Student: The target is a DUF7739 domain-containing protein from Streptomyces: MSSWSISHGTSEGGRLHCAYGSTAVLARHLAHVLSAADWRSIKWVFDRPRGAPFAVADTAASRIADVLYRACGHELMPEVWAVMAYDLAVTADRAAGSREPWTWT

The starting design is an 83-residue minibinder: DEEEEEENELRFKRFVIRMMKRLLKEARKLKLPEDEVQKLMREMAREIFRRAKGEPPEEQRAIARRAMRRMRRILRRMAERRR

In silico complex, binder last:
Amino acid sequence: MSSWSISHGTSEGGRLHCAYGSTAVLARHLAHVLSAADWRSIKWVFDRPRGAPFAVADTAASRIADVLYRACGHELMPEVWAVMAYDLAVTADRAAGSREPWTWT
Amino acid sequence: DEEEEEENELRFKRFVIRMMKRLLKEARKLKLPEDEVQKLMREMAREIFRRAKGEPPEEQRAIARRAMRRMRRILRRMAERRR
């Protein structure tokens, strides 16, 4: 298994697929552009063991989405990684809006 | 056909992200509150993607450009109220 499949609830439609290596690189860019407080608030998601599924409560997903949106607009965030951060934020935002867990599988 | 559509979608997302960064830079120069501006940018991006869904690339860019012009006006009005 080489990637995360990310969505809300058990929905198969609209799943975002993120290679493990890509999420690791994204995490480094997030750490670089986010304030220390913002990075600390979301770091735990990126620290999860590869291949070990987990779920994030809808309220926490909402807060994570807000942080990711801030990162994707940062002047120093490269466009490729800004798009990935934005796509990830949208999935978390969708989970929050649906009042469903944000799942990484 | 699916590869071309995926490439166009990625290209459009990059375009919107570039626009957001430009607007955020303008807002910082105007010393506007960061959290209010970030919320507006998120709402703008969400609306752009909603309206652009299913549209040809040229119309998608037109939708984004109109939203950018409207947002610039909003940011300028916010700055004027703070003077």

How does it sit?

Tutor: Two binder helices meet a mostly helical site. On helix 1, K13, R14 and R18 form salt bridges with the target's D87 and E79, I17 rests on its Y86, and K21 reaches its loop at M77. On helix 2, R42 and R46 pair with target D66 and D93, while A45 and F49 lie against Y86. All structures are computed, and each effect reflects how a model rates the interface, with nothing measured.

Student: Binder L24 touches target G73, R46 pairs with D93, and F49 rests on Y86. Does L24A+R46F+F49A make the binder less sticky?

Tutor: No, it is predicted to be about equally sticky. A24 grazes G73, F46 lies against D93, and A49 meets target V90. Binder R42 loses its salt bridge and A45 leaves Y86, but new packing by K13, V16 and I17 may compensate.

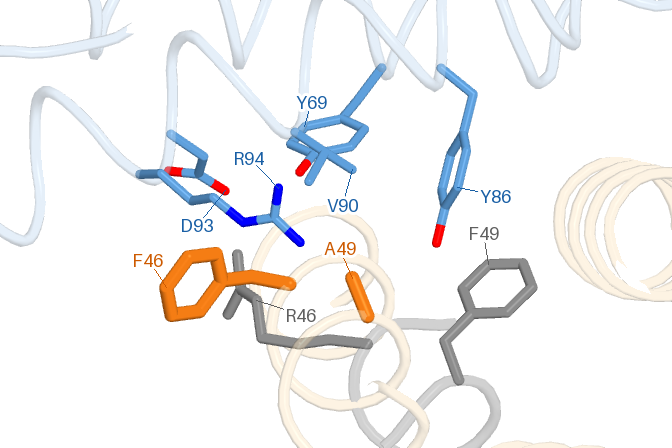
R46F and F49A near target Y86, V90 and D93, with old side chains gray, new ones orange and target residues blue. These views use one predicted model apiece and draw its polar contacts as dashes; only those that persist from model to model count as bonds in the text.

Student: Binder E34 has no steady target contact. How does E34Q affect affinity?

Tutor: It has no discernible predicted effect. Q34 also stays clear, and a new salt bridge from binder R28 to target E75 brings no evident benefit.

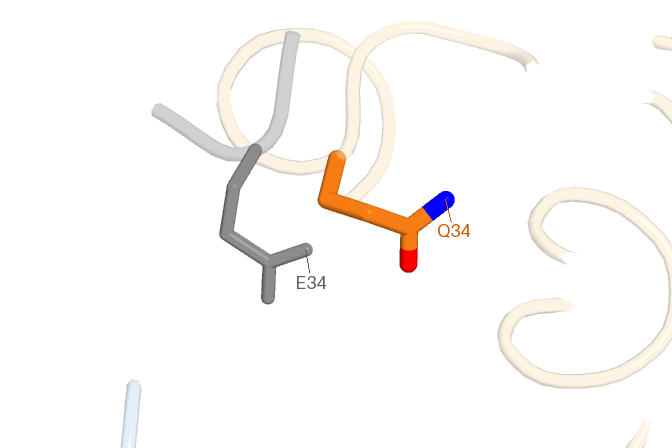
E34Q, with no target residue close enough to draw.

Student: Binder K13 packs against target V83 and pairs with D87. Is K13N a good or bad idea for binding?

Tutor: Bad: predicted binding drops sharply, and the binder cannot be placed reliably. Short, neutral asparagine probably replaces neither lysine's reach nor its charge.

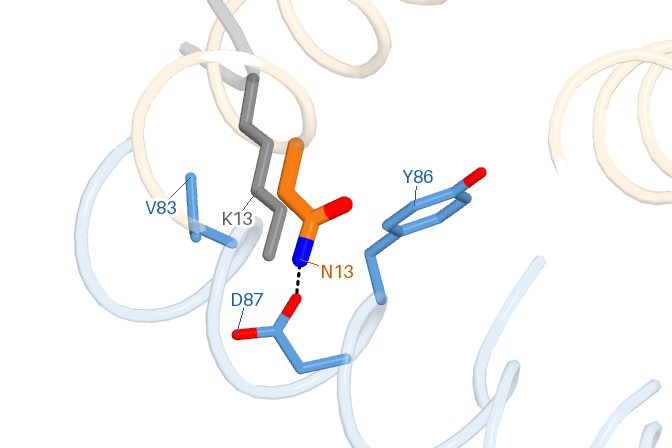
K13N beside target V83, Y86 and D87.

Student: At that same contact with V83 and D87, is binding gained or reduced with K13F?

Tutor: Greatly reduced in the prediction, again without a trustworthy arrangement. Phenylalanine offers hydrophobic surface but no charge, suggesting that bulk cannot substitute for pairing with D87.

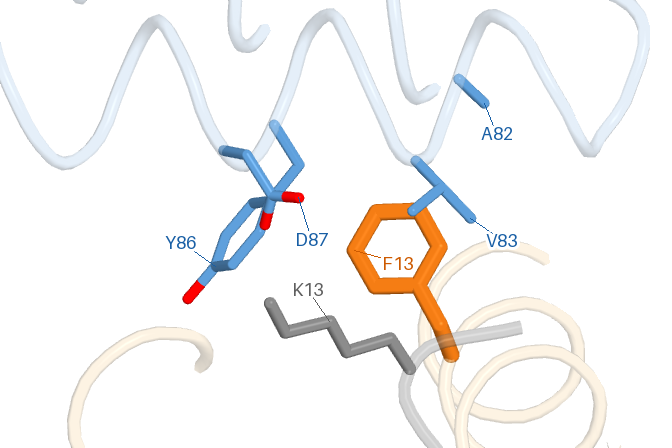
K13F beside target A82, V83, Y86 and D87.

Student: Binder E4 makes no lasting target contact. Is E4Q likely to reinforce the interaction?

Tutor: No, it is predicted to stay as it is. Q4 makes none either, so this charge seems dispensable.

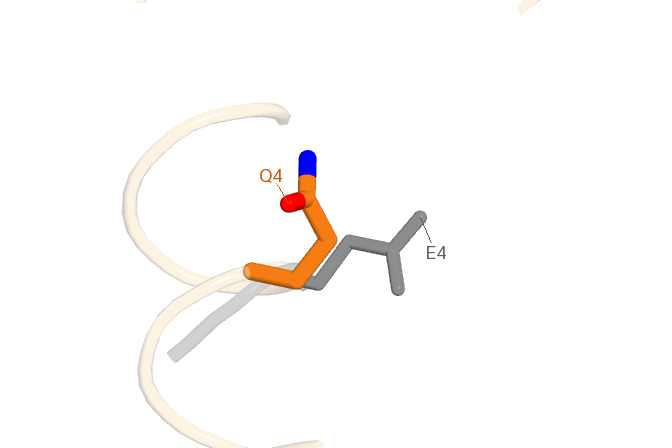
E4Q, with no target residue within drawing range.

Student: Binder A45 lies against target Y86. Does A45V cost any stickiness?

Tutor: Yes, the mutant is predicted to be less sticky. V45 still touches Y86, while binder L10 gains packing on V83 and R42 pairs with D93. Branched valine may crowd the ring or suit the helix less well.

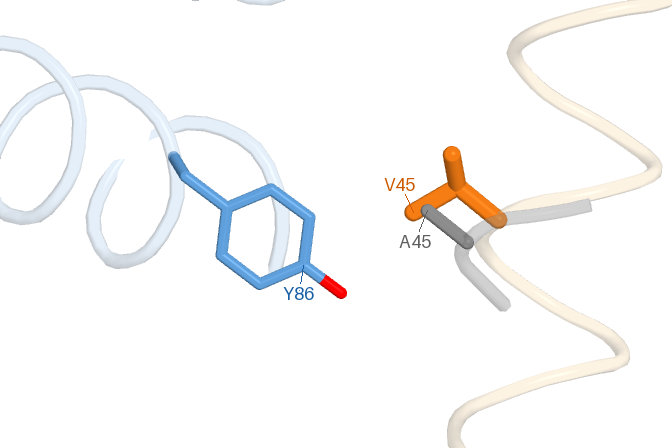
A45V beside target Y86.

Student: Binder K21 touches target G73 and hydrogen-bonds to the M77 backbone. What does K21F do to affinity?

Tutor: Predicted affinity falls steeply, and the binder's placement becomes uncertain. A phenyl ring cannot donate that hydrogen bond and may be too bulky beside the loop.

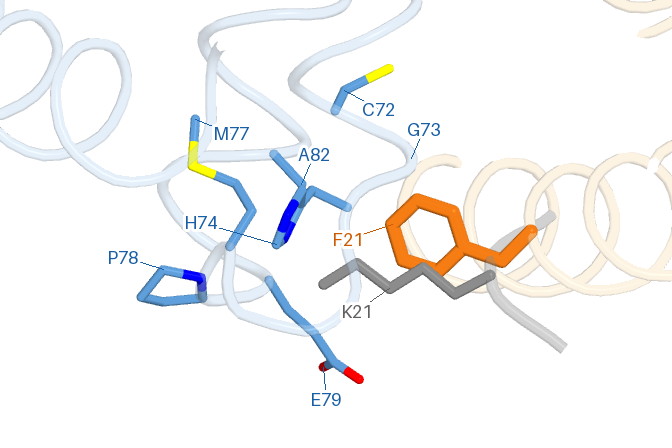
K21F near target G73, H74, M77 and P78.

Student: Binder I17 rests on target Y86. Good idea or bad, I17R?

Tutor: Bad, as modelled binding drops. The binder sits differently, and R17 finds no steady partner. A long, charged side chain probably suits this hydrophobic patch poorly.

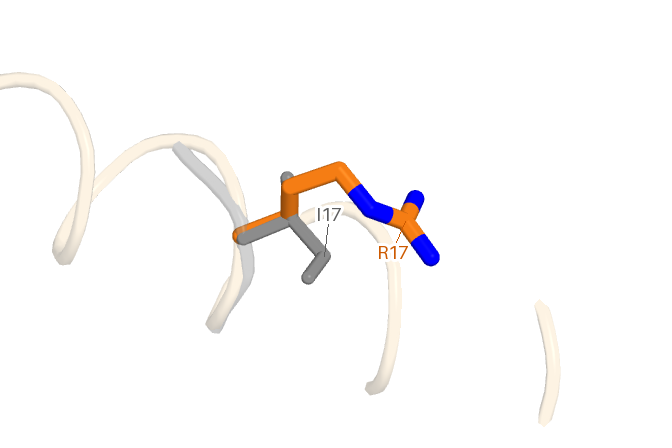
I17R, with the old binder laid onto the new pose and no target residue close enough to draw.

Student: Binder L10 grazes target V83, I17 meets Y86, and Q38 touches R70. Does L10P+I17V+Q38M gain or lose binding?

Tutor: Neither; predicted binding is about unchanged. P10 loses contact, V17 nestles against A82, V83 and Y86, and M38 lies along Y69 and R70. Binder R14 and M20 add packing too, so gains may offset losses.

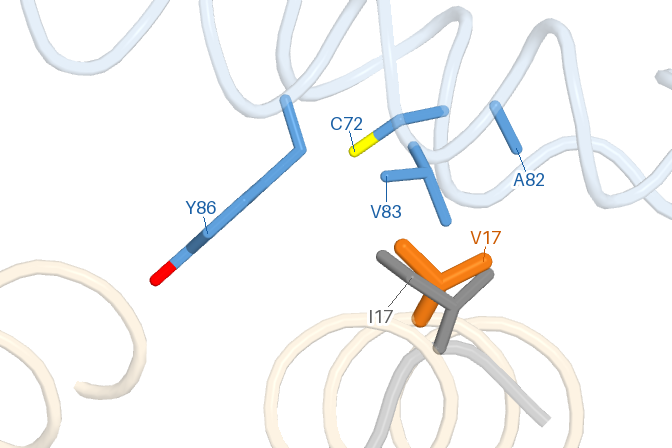
I17V among target C72, A82, V83 and Y86.

Student: Binder R14 forms a salt bridge with target E79. Is R14V likely to reinforce the interaction?

Tutor: Yes, it is predicted to be strongly reinforced, making this the best design so far. V14 packs against E79, binder L10 settles on V83, and K21 adds a hydrogen bond to the target's H74 backbone. With R18 available to pair with E79, a compact residue may let helix 1 seat better.

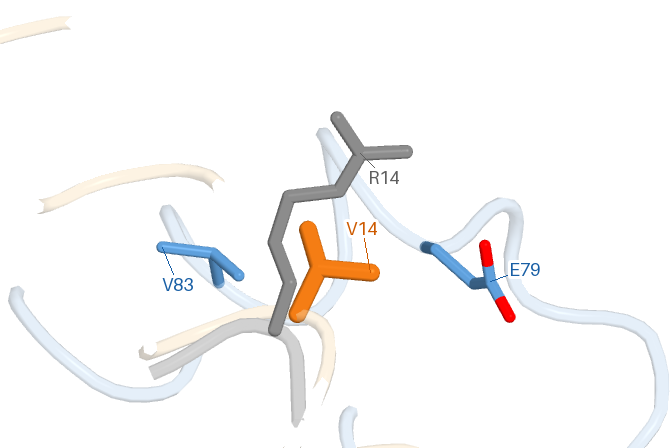
R14V beside target E79 and V83.

Student: Now R14V is carried forward. Binder Q38 skims target Y69 and R70, R42 pairs with D66 and touches Y69, and F49 meets Y86. Is Q38M+R42K+F49L less sticky?

Tutor: Yes, far less, by prediction. M38 packs on Y69, and K42 and L49 keep their predecessors' partners, but the V14 contact with E79 and the K21 bond to H74 disappear. Changes on helix 2 may unsettle helix 1, though no single mutation can be blamed.

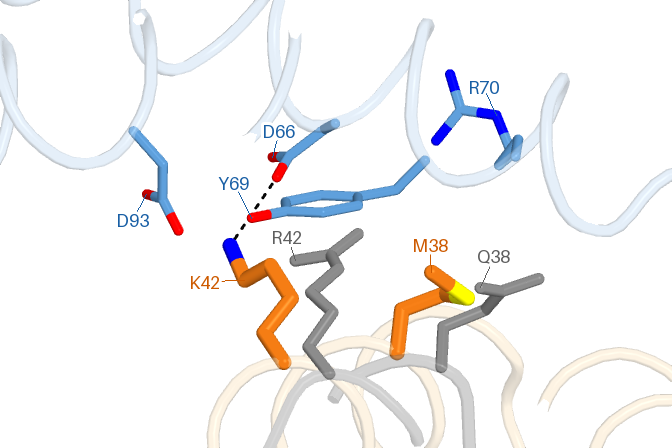
R42K and Q38M near target D66, Y69, R70 and D93.

Student: Binder V16 has no steady target contact. What is the effect of V16I on affinity?

Tutor: Computed affinity decreases sharply. I16 stays off the target, binder I17 gains packing on C72 and A82, and binder K25 loses a salt bridge with E75. These shifts don't readily explain so large a drop.

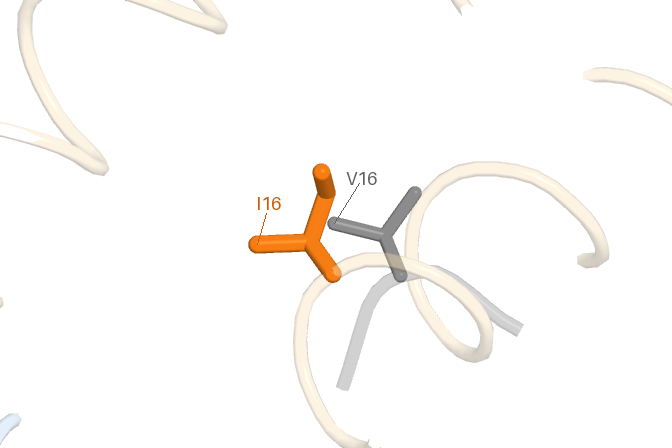
V16I, with no target residue near enough to show.

Student: Binder R42 holds target D66 and Y69, R46 now just brushes Y86, and F49 packs on it. Is R42W+R46P+F49Y a good idea?

Tutor: No, predicted binding drops from the best design so far. W42 hydrogen-bonds to the Y69 backbone and packs on Y69, C72 and Y86. P46 and Y49 stay by Y86, while binder I17 leaves it for E79 and A82. Losing the D66 salt bridge or putting proline in a helix could each contribute.

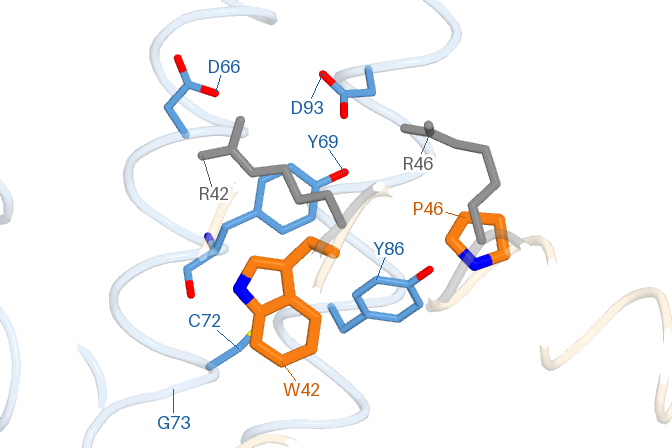
R42W and R46P near target D66, Y69, C72, Y86 and D93.

Student: Back at binder K13, with its contacts to V83 and D87, is binding gained or reduced with K13G?

Tutor: It is predicted to be heavily reduced, with no dependable placement. Glycine removes the side chain and can loosen a helix. Like asparagine and phenylalanine, it lacks the positive charge D87 seems to need.

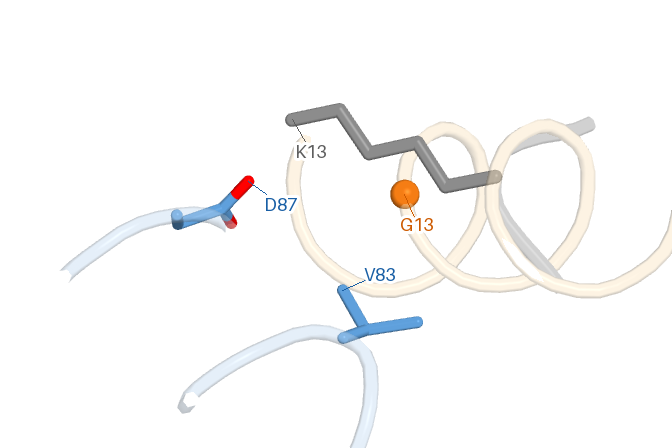
K13G beside target V83 and D87.

Student: Binder R42 pairs with target D66 and leans on Y69. Would R42H reinforce the interaction?

Tutor: No, it is expected to be badly undermined. H42 keeps the Y69 packing and hydrogen-bonds to Y69 and D93, but the D66 salt bridge and the K21 bond to H74 are gone. Short, mostly neutral histidine seems a poor substitute for arginine.

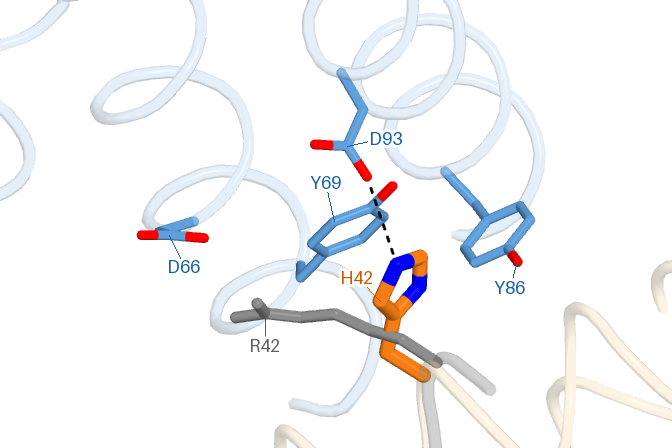
R42H among target D66, Y69, Y86 and D93.

Student: Binder R18 packs and pairs with target E79, R46 brushes Y86, and F49 rests on it. Does R18N+R46S+F49L reduce stickiness?

Tutor: Yes, the prediction is much less sticky. N18 only hydrogen-bonds to E79, the S46 backbone bonds to Y86, and L49 still packs there. K21 again loses H74. With R14 already replaced, E79 may miss a charged partner, though the other mutations could share the blame.

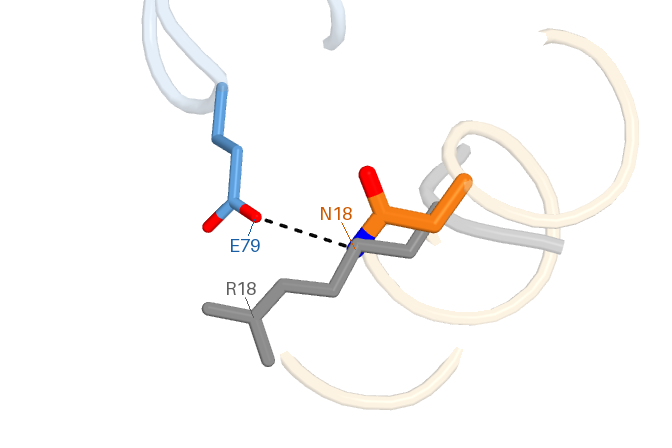
R18N beside target E79.

Student: Binder I17 packs on target Y86, while E26 and M41 lack steady target contacts. How does I17V+E26L+M41L affect affinity?

Tutor: Predicted affinity decreases greatly. V17 meets V83 instead of Y86, L26 and L41 stay clear, and K21 loses H74. Valine appeared earlier without a net loss, so the cause may lie in this combination.

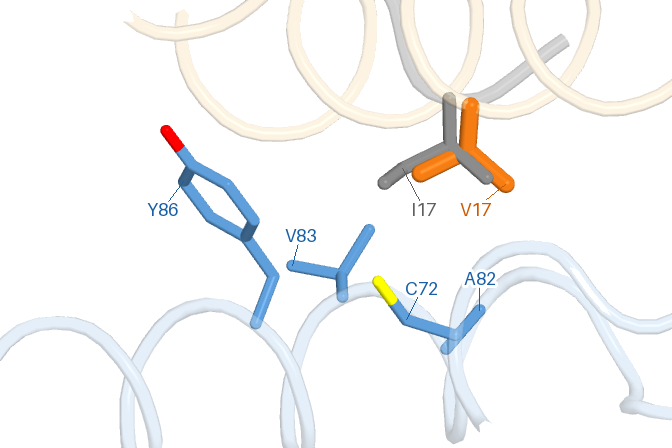
I17V near target C72, A82, V83 and Y86.

Student: Binder E34 and M41 make no steady target contact, and Q38 skims Y69 and R70. Good or bad idea, E34Q+Q38M+M41L?

Tutor: Good: predicted affinity rises, and this becomes the best design so far. Q34 and L41 remain off the target, and M38 only grazes Y69 and G73. Binder I17 adds packing on V83, while K25 loses E75. The contacts explain little, and no single mutation earns the credit.

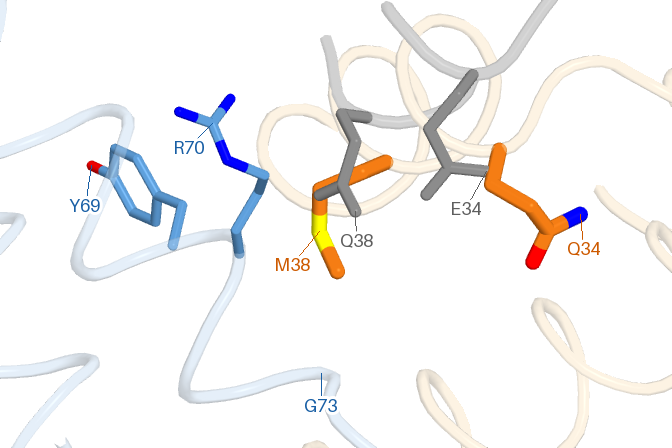
Q38M and E34Q, with target Y69, R70 and G73.

Student: Which design is best overall?

Tutor: R14V+E34Q+Q38M+M41L, with a confidently modelled interface and far better predicted binding than the start: DEEEEEENELRFKVFVIRMMKRLLKEARKLKLPQDEVMKLLREMAREIFRRAKGEPPEEQRAIARRAMRRMRRILRRMAERRR

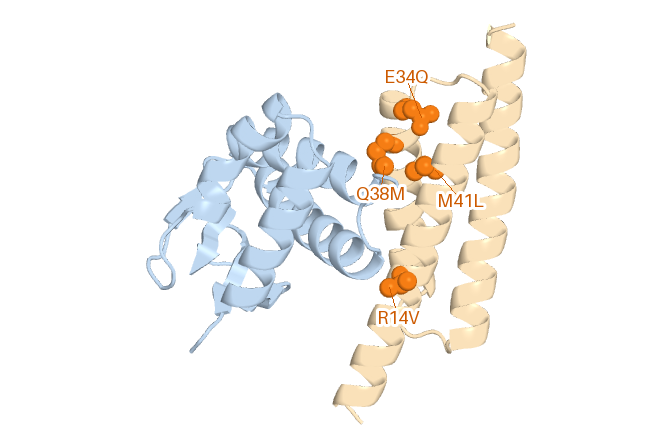
The final complex, with the target pale blue, the binder pale orange and side chains differing from the start as orange spheres.

Student: So what does this target want from a binder?

Tutor: The predictions favor long, positive side chains at particular places: binder K13 for target V83 and D87, K21 for the backbone of H74 and M77, R42 for D66 and Y69, and probably R18 for E79. Position 14 does much better with compact valine, despite the acid beside it.

Around target V83 and Y86, they favor hydrophobic packing, with isoleucine at binder position 17 and small alanine at 45. L10, L24, R46 and F49 complete the interface, though each was replaced in some combination without a net loss.

They argue against removing the lysines at 13 and 21, putting histidine at 42 or arginine at 17, and enlarging A45 or V16. Extra contacts alone do not promise better predicted binding.